# A nanobody against the excinuclease ABC C subunit domain protein

Target, the excinuclease ABC C subunit domain protein from Alphaproteobacteria: MRNGKQMSYFVYILTNQRNGTLYVGVTNDIARRAWEHREGTGSQFTRKYGVHRLVYAETHDDAEQAIRREKALKEWKRDWKIELIEGANPEWNDLTETLNR

Starting nanobody, numbered sequentially along the chain: QVQLVESGGGLVQAGGSLRLSCAASGFSVSNARSGWYRQAPGKQRELVAAINLFGSTKYADFVEGRFTISRGNAKNTVYLQMNSLSVEDTAVYYCATWVPLPDGPGKKYWGQGTQVTVSS

All structures and outcomes here were computed rather than measured, and real binding may differ.

## Contacts across the CDR loops

With aspartate 103 to leucine and glycine 106 to arginine, binding was expected to decrease relative to the parent, the best design so far (here the starting nanobody). These CDR3 residues had only brushed target Trp80 and Leu84, respectively. The variant could not be placed reliably, and neither swap could be singled out.

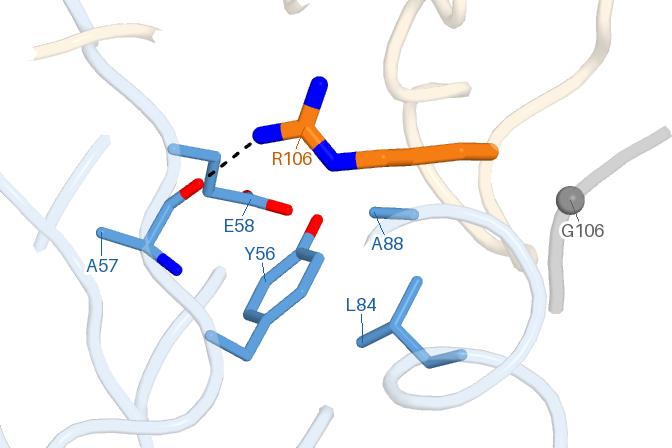
Glycine 106 to arginine, with the old residue gray, the new one orange, and target residues including Tyr56 and Leu84 blue. Dashes in these pictures mark polar contacts in a single prediction; the text follows the consensus of the predictions, so the two can differ.

When arginine 33 to isoleucine was combined with proline 105 to methionine, predicted binding went down. Arg33 in CDR1 had rested against target Ala88 and Pro90, and Pro105 in CDR3 against target Trp80 and Glu83. Either contact may have suffered, but no dependable pose emerged.

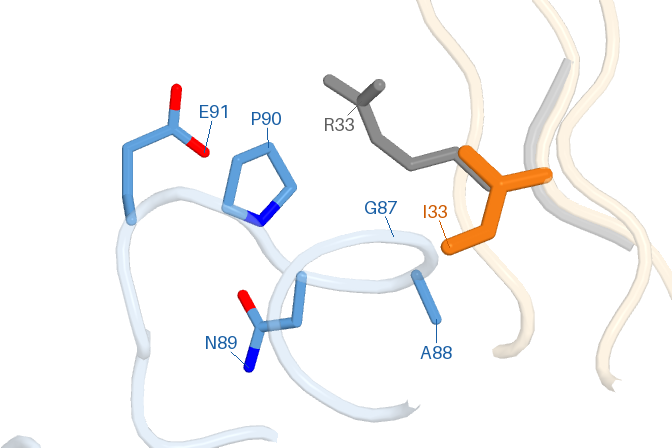
Arginine 33 to isoleucine, laid onto the parent's pose near target Ala88, Pro90 and Glu91.

Asparagine 31 to histidine with leucine 53 to threonine was flagged for a predicted affinity loss. Along a target strand, binder Asn31 had hydrogen-bonded to Thr59 and binder Leu53 had leaned on Glu58. Histidine changes hydrogen-bond geometry and threonine offers less nonpolar surface, so either could have contributed, though the new arrangement was uncertain.

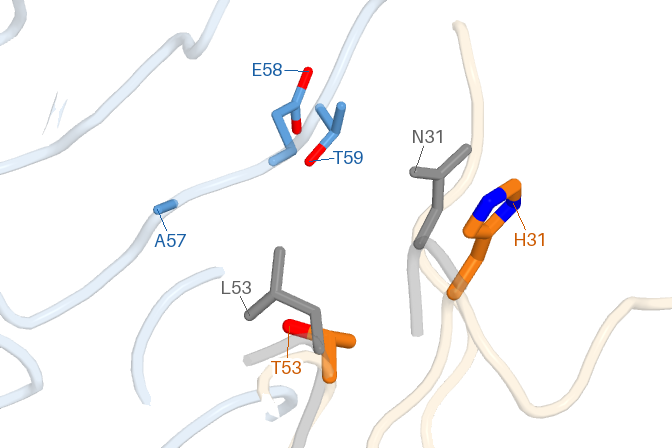
Asparagine 31 to histidine and leucine 53 to threonine beside target Ala57, Glu58 and Thr59.

The sequence containing proline 105 to glycine and glycine 106 to leucine was predicted to bind more loosely. The original pair had faced Trp80, Glu83 and Leu84 on a target helix. Removing a rigid ring and shifting the flexible glycine may have reshaped CDR3, whose new contacts were unresolved.

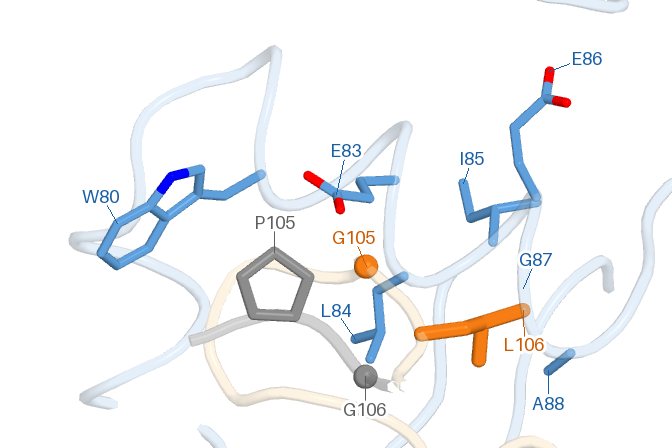
Proline 105 to glycine and glycine 106 to leucine, laid onto the parent's pose by target Trp80, Glu83 and Leu84.

The proline 105 to threonine variant, set against the parent, was modelled as a weaker binder. This swap alone left the pose in doubt. Proline both restrains the backbone and sits well against aromatic rings such as target Trp80, and polar threonine probably reproduced neither property.

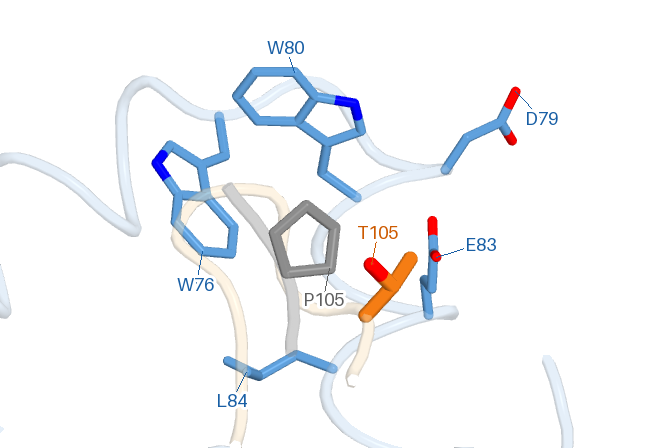
Proline 105 to threonine, overlaid on the parent's pose near target Trp80 and Glu83.

Following serine 30 to asparagine, the complex showed about the same predicted binding. Ser30 in CDR1 had grazed target Thr59, whereas Asn30 made no lasting contact. That light touch apparently mattered little, and the parent was retained.

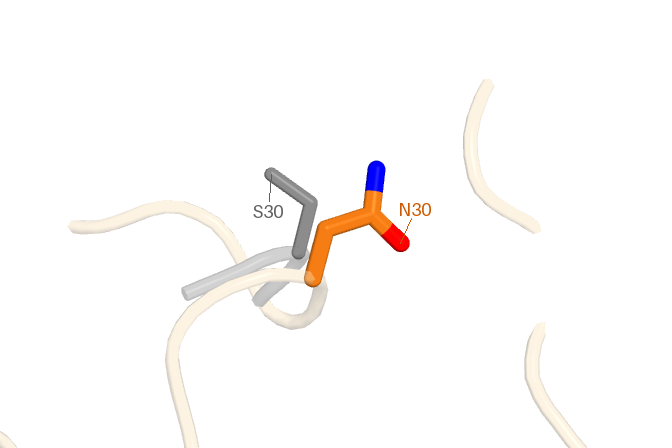
Serine 30 to asparagine, with no target residue close enough to draw.

With aspartate 103 to lysine, binding was expected to stay roughly level with the parent. Binder Asp103 had skimmed target Trp80, and Lys103 found no steady partner. Tolerance of a reversed charge suggested that this position lay outside the core interface. The swap was not kept.

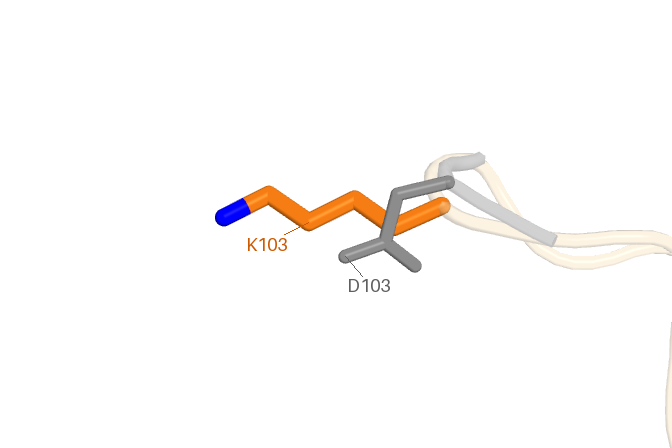
Aspartate 103 to lysine, with no target residue within drawing range.

## CDR3 position 98 and the surrounding loops

When tryptophan 98 to phenylalanine was made, predicted binding went up sharply. Binder Trp98 had lain against target Tyr56, Leu84, Gly87 and Ala88. Phe98 gave up Tyr56 but kept the helix contacts, while binder Asn52 in CDR2 gained a hydrogen bond to target Thr98.

Glycine and alanine leave a shallow surface on a helix, which a flat ring can cover closely. The smaller ring may have fitted there better and let the rest of the nanobody settle. This variant became the parent.

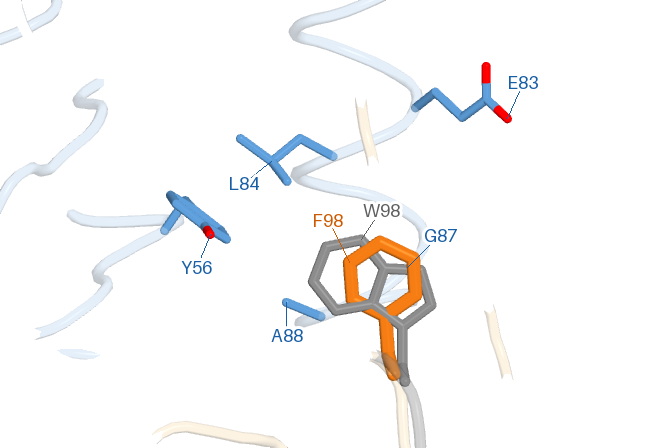
Tryptophan 98 to phenylalanine among target Tyr56, Leu84, Gly87 and Ala88.

Phenylalanine 98 to asparagine was flagged for a large predicted loss of affinity. No trustworthy pose remained. A short, polar amide was probably a poor substitute for the ring covering target Leu84, Gly87 and Ala88, which offer no side-chain hydrogen-bond partners.

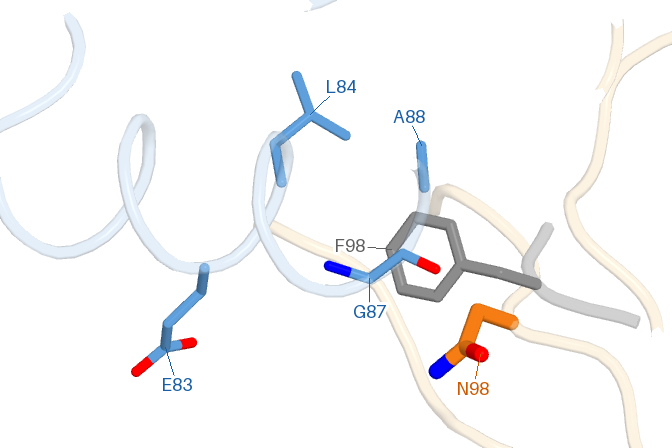
Phenylalanine 98 to asparagine near target Leu84, Gly87 and Ala88.

The sequence containing glycine 55 to aspartate and proline 105 to glutamate was predicted to bind far more loosely. Binder Gly55 had no regular contact, but Pro105 had nestled against target Trp80, Glu83 and Leu84. Glutamate removed the ring and might have repelled target Glu83, although the pose was uncertain and the CDR2 swap could also have contributed.

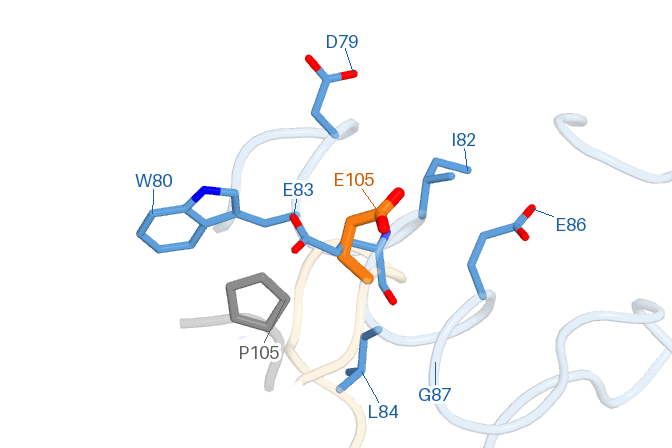
Proline 105 to glutamate, laid onto the parent's pose by target Trp80, Glu83 and Leu84.

The variant with lysine 58 to tyrosine and phenylalanine 98 to asparagine was modelled as a much weaker binder than the parent. Its placement was unclear. Binder Lys58, initially salt-bridged to target Glu91, only just reached it in this parent. Asn98 had already caused a large drop alone, and tyrosine did not rescue it.

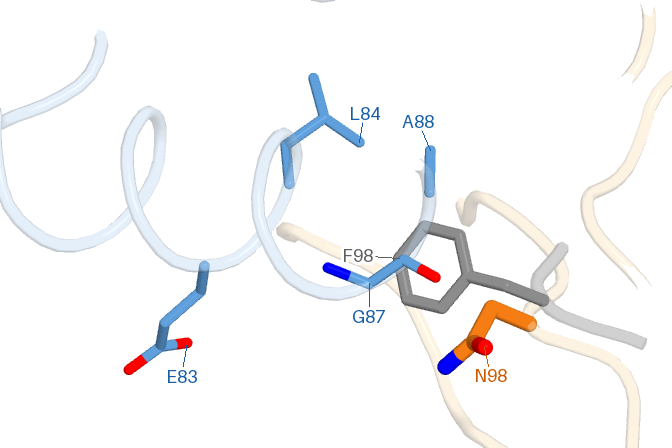
Phenylalanine 98 to asparagine beside target Glu83, Leu84, Gly87 and Ala88.

Following phenylalanine 98 to isoleucine, the complex showed severely impaired predicted binding. Isoleucine is nonpolar too, yet it gave no convincing pose. The target patch at Leu84, Gly87 and Ala88 therefore seemed to need the reach or flat face of a ring as well as hydrophobicity.

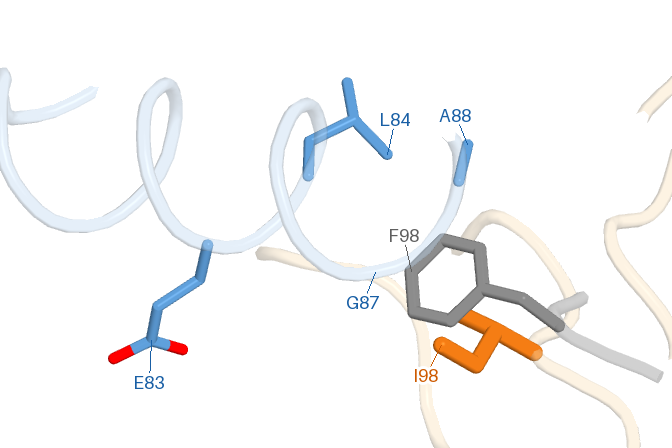
Phenylalanine 98 to isoleucine near target Leu84, Gly87 and Ala88.

With phenylalanine 54 to tyrosine and proline 100 to tyrosine, binding was expected to fall far below the parent's. Phe54 in CDR2 had occupied a largely nonpolar target site formed by Phe10, Ile30, Ala57, Leu95, Thr98 and Leu99. Pro100 in CDR3 had lightly met target Tyr56, Glu58, Arg69 and Leu84. Burying a hydroxyl or crowding CDR3 could each have been costly, but the new contacts could not be established.

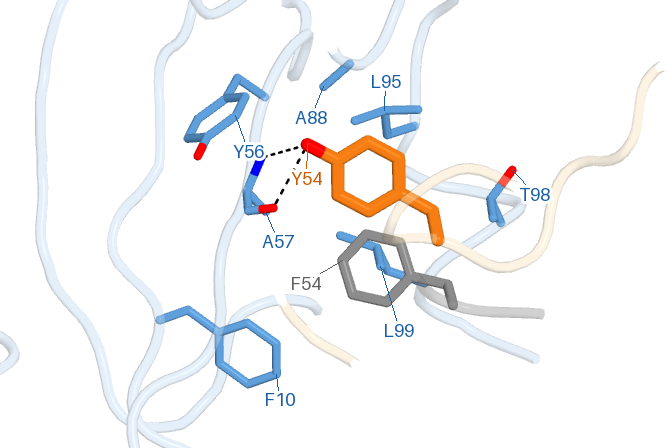
Phenylalanine 54 to tyrosine among target Phe10, Ala57, Leu95 and Leu99.

When phenylalanine 98 to proline was paired with glycine 104 to tyrosine, predicted binding went down steeply. Binder Gly104 had made only glancing contact with target Trp76 and Trp80, and the variant had no clear docking position. The drop matched the other variants lacking an aromatic ring at binder position 98, though the added tyrosine may have shared the blame.

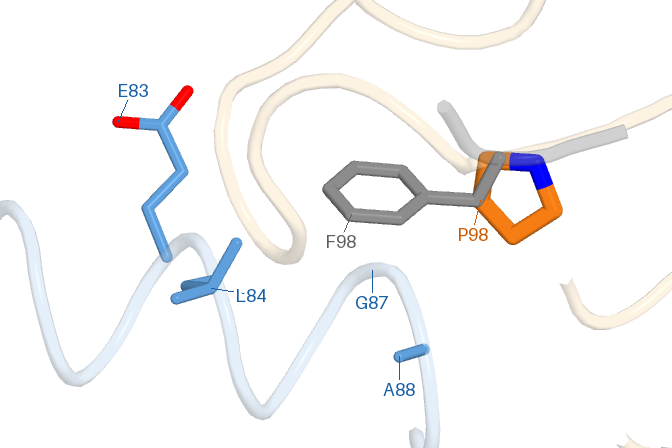
Phenylalanine 98 to proline, overlaid on the parent's pose near target Leu84, Gly87 and Ala88.

## The CDR2 and CDR1 side

The sequence containing serine 56 to glycine and lysine 58 to threonine was predicted to bind more tightly. In CDR2, Ser56 had pressed against target Thr98, which Gly56 merely brushed. Binder Thr58 exchanged lysine's faint contact with target Glu91 for one with Asn93.

Meanwhile, binder Arg33 gained a salt bridge to target Glu91. Removing the lysine's competing positive charge may have freed that glutamate for the arginine, but neither swap was tested alone. Both were carried forward.

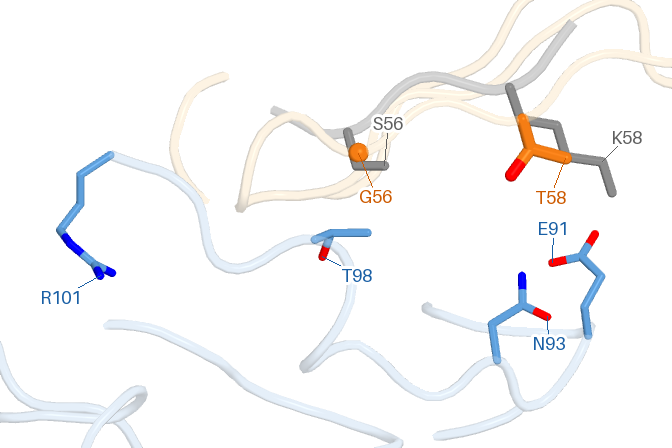
Serine 56 to glycine and lysine 58 to threonine near target Glu91, Asn93 and Thr98.

The variant with serine 28 to threonine and alanine 32 to tyrosine, set against this new parent, was modelled as a stronger binder. Neither CDR1 position held a steady target contact before or after, and binder Pro105 lost a contact with target Trp76. The contacts did not explain the gain. Both swaps were kept.

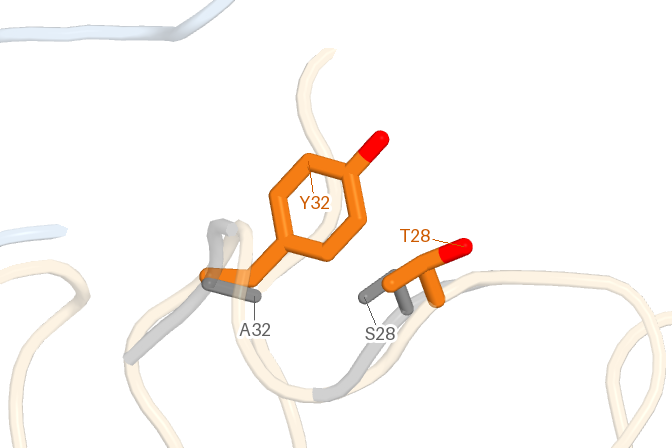
Serine 28 to threonine and alanine 32 to tyrosine, with no target residue near enough to show.

Following asparagine 52 to leucine and leucine 53 to tyrosine, the complex showed greatly impaired predicted binding. Binder Asn52 had hydrogen-bonded to target Thr98, which a leucine side chain cannot do. Binder Leu53 had by now settled against target Ala57, where tyrosine may have been too bulky. The pose was unreliable, and either swap could have been responsible.

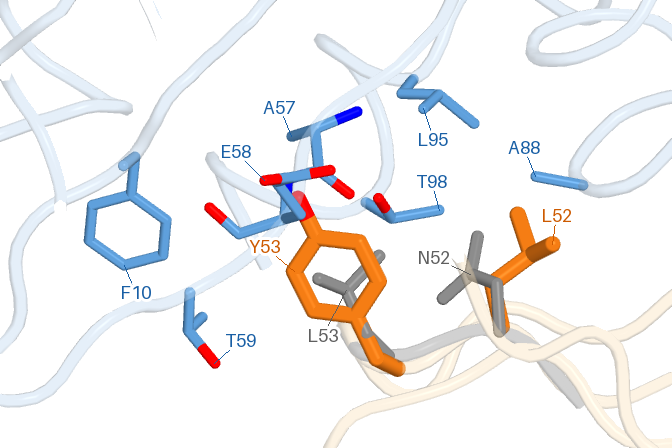
Asparagine 52 to leucine and leucine 53 to tyrosine near target Ala57, Glu58 and Thr98.

With phenylalanine 54 to proline, binding was expected to decrease greatly relative to the parent. Pro54 still met target Thr98 but lost Phe10, Ile30, Ala57, Leu95 and Leu99, and binder Leu53 also came away from target Ala57. Proline was probably too short to fill this nonpolar site and may have distorted CDR2.

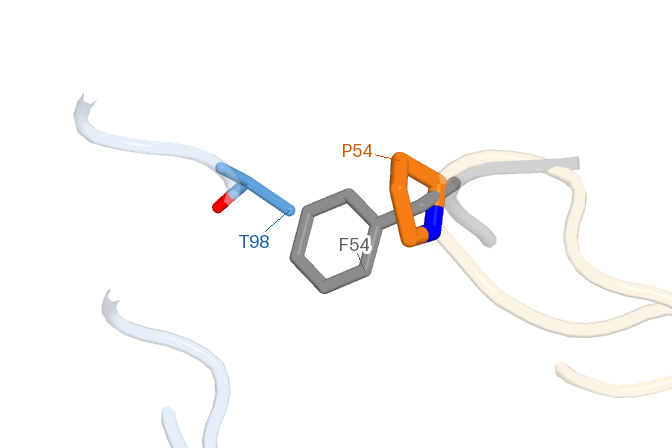
Phenylalanine 54 to proline beside target Thr98, with the parent laid onto the new pose.

## The whole interface

The best design combined serine 28 to threonine, alanine 32 to tyrosine, serine 56 to glycine, lysine 58 to threonine and tryptophan 98 to phenylalanine. It was predicted to bind far better than the starting nanobody, with a confidently modelled interface.

Final sequence: QVQLVESGGGLVQAGGSLRLSCAASGFTVSNYRSGWYRQAPGKQRELVAAINLFGGTTYADFVEGRFTISRGNAKNTVYLQMNSLSVEDTAVYYCATFVPLPDGPGKKYWGQGTQVTVSS

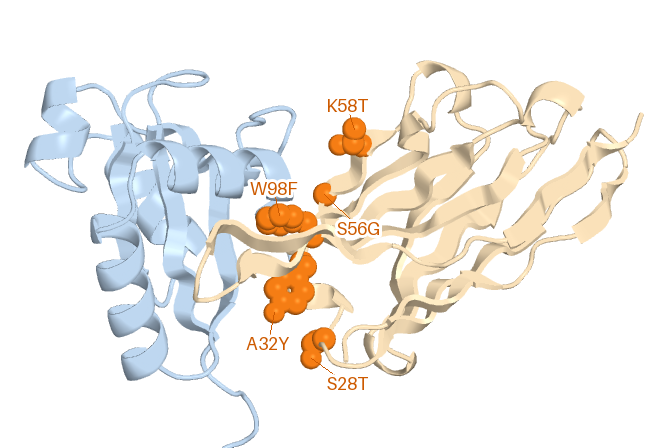
The final complex, with the target pale blue, the binder pale orange and side chains that differ from the start as orange spheres.

The predictions favored two phenylalanines on the binder: Phe98 against the target helix at Leu84, Gly87 and Ala88, and Phe54 in the nonpolar site around target Phe10, Leu95 and Leu99. They also favored rigid Pro105 against target Trp80, Glu83 and Leu84, with nonpolar Leu53 retained beside target Ala57.

Around these, binder Asn31 and Asn52 hydrogen-bonded to target Thr59 and Thr98, respectively, and the backbone of binder Leu101 to target Arg69. Binder Arg33 paired with target Glu91 once binder positions 56 and 58 were both small and uncharged.

The clearest things to avoid in the binder were a non-aromatic residue at 98, proline at 54 and replacement of Pro105. Changes at 31, 33, 52 and 53 were disfavored only in pairs, so their individual needs remained less certain, while 30 and 103 each tolerated a polar swap.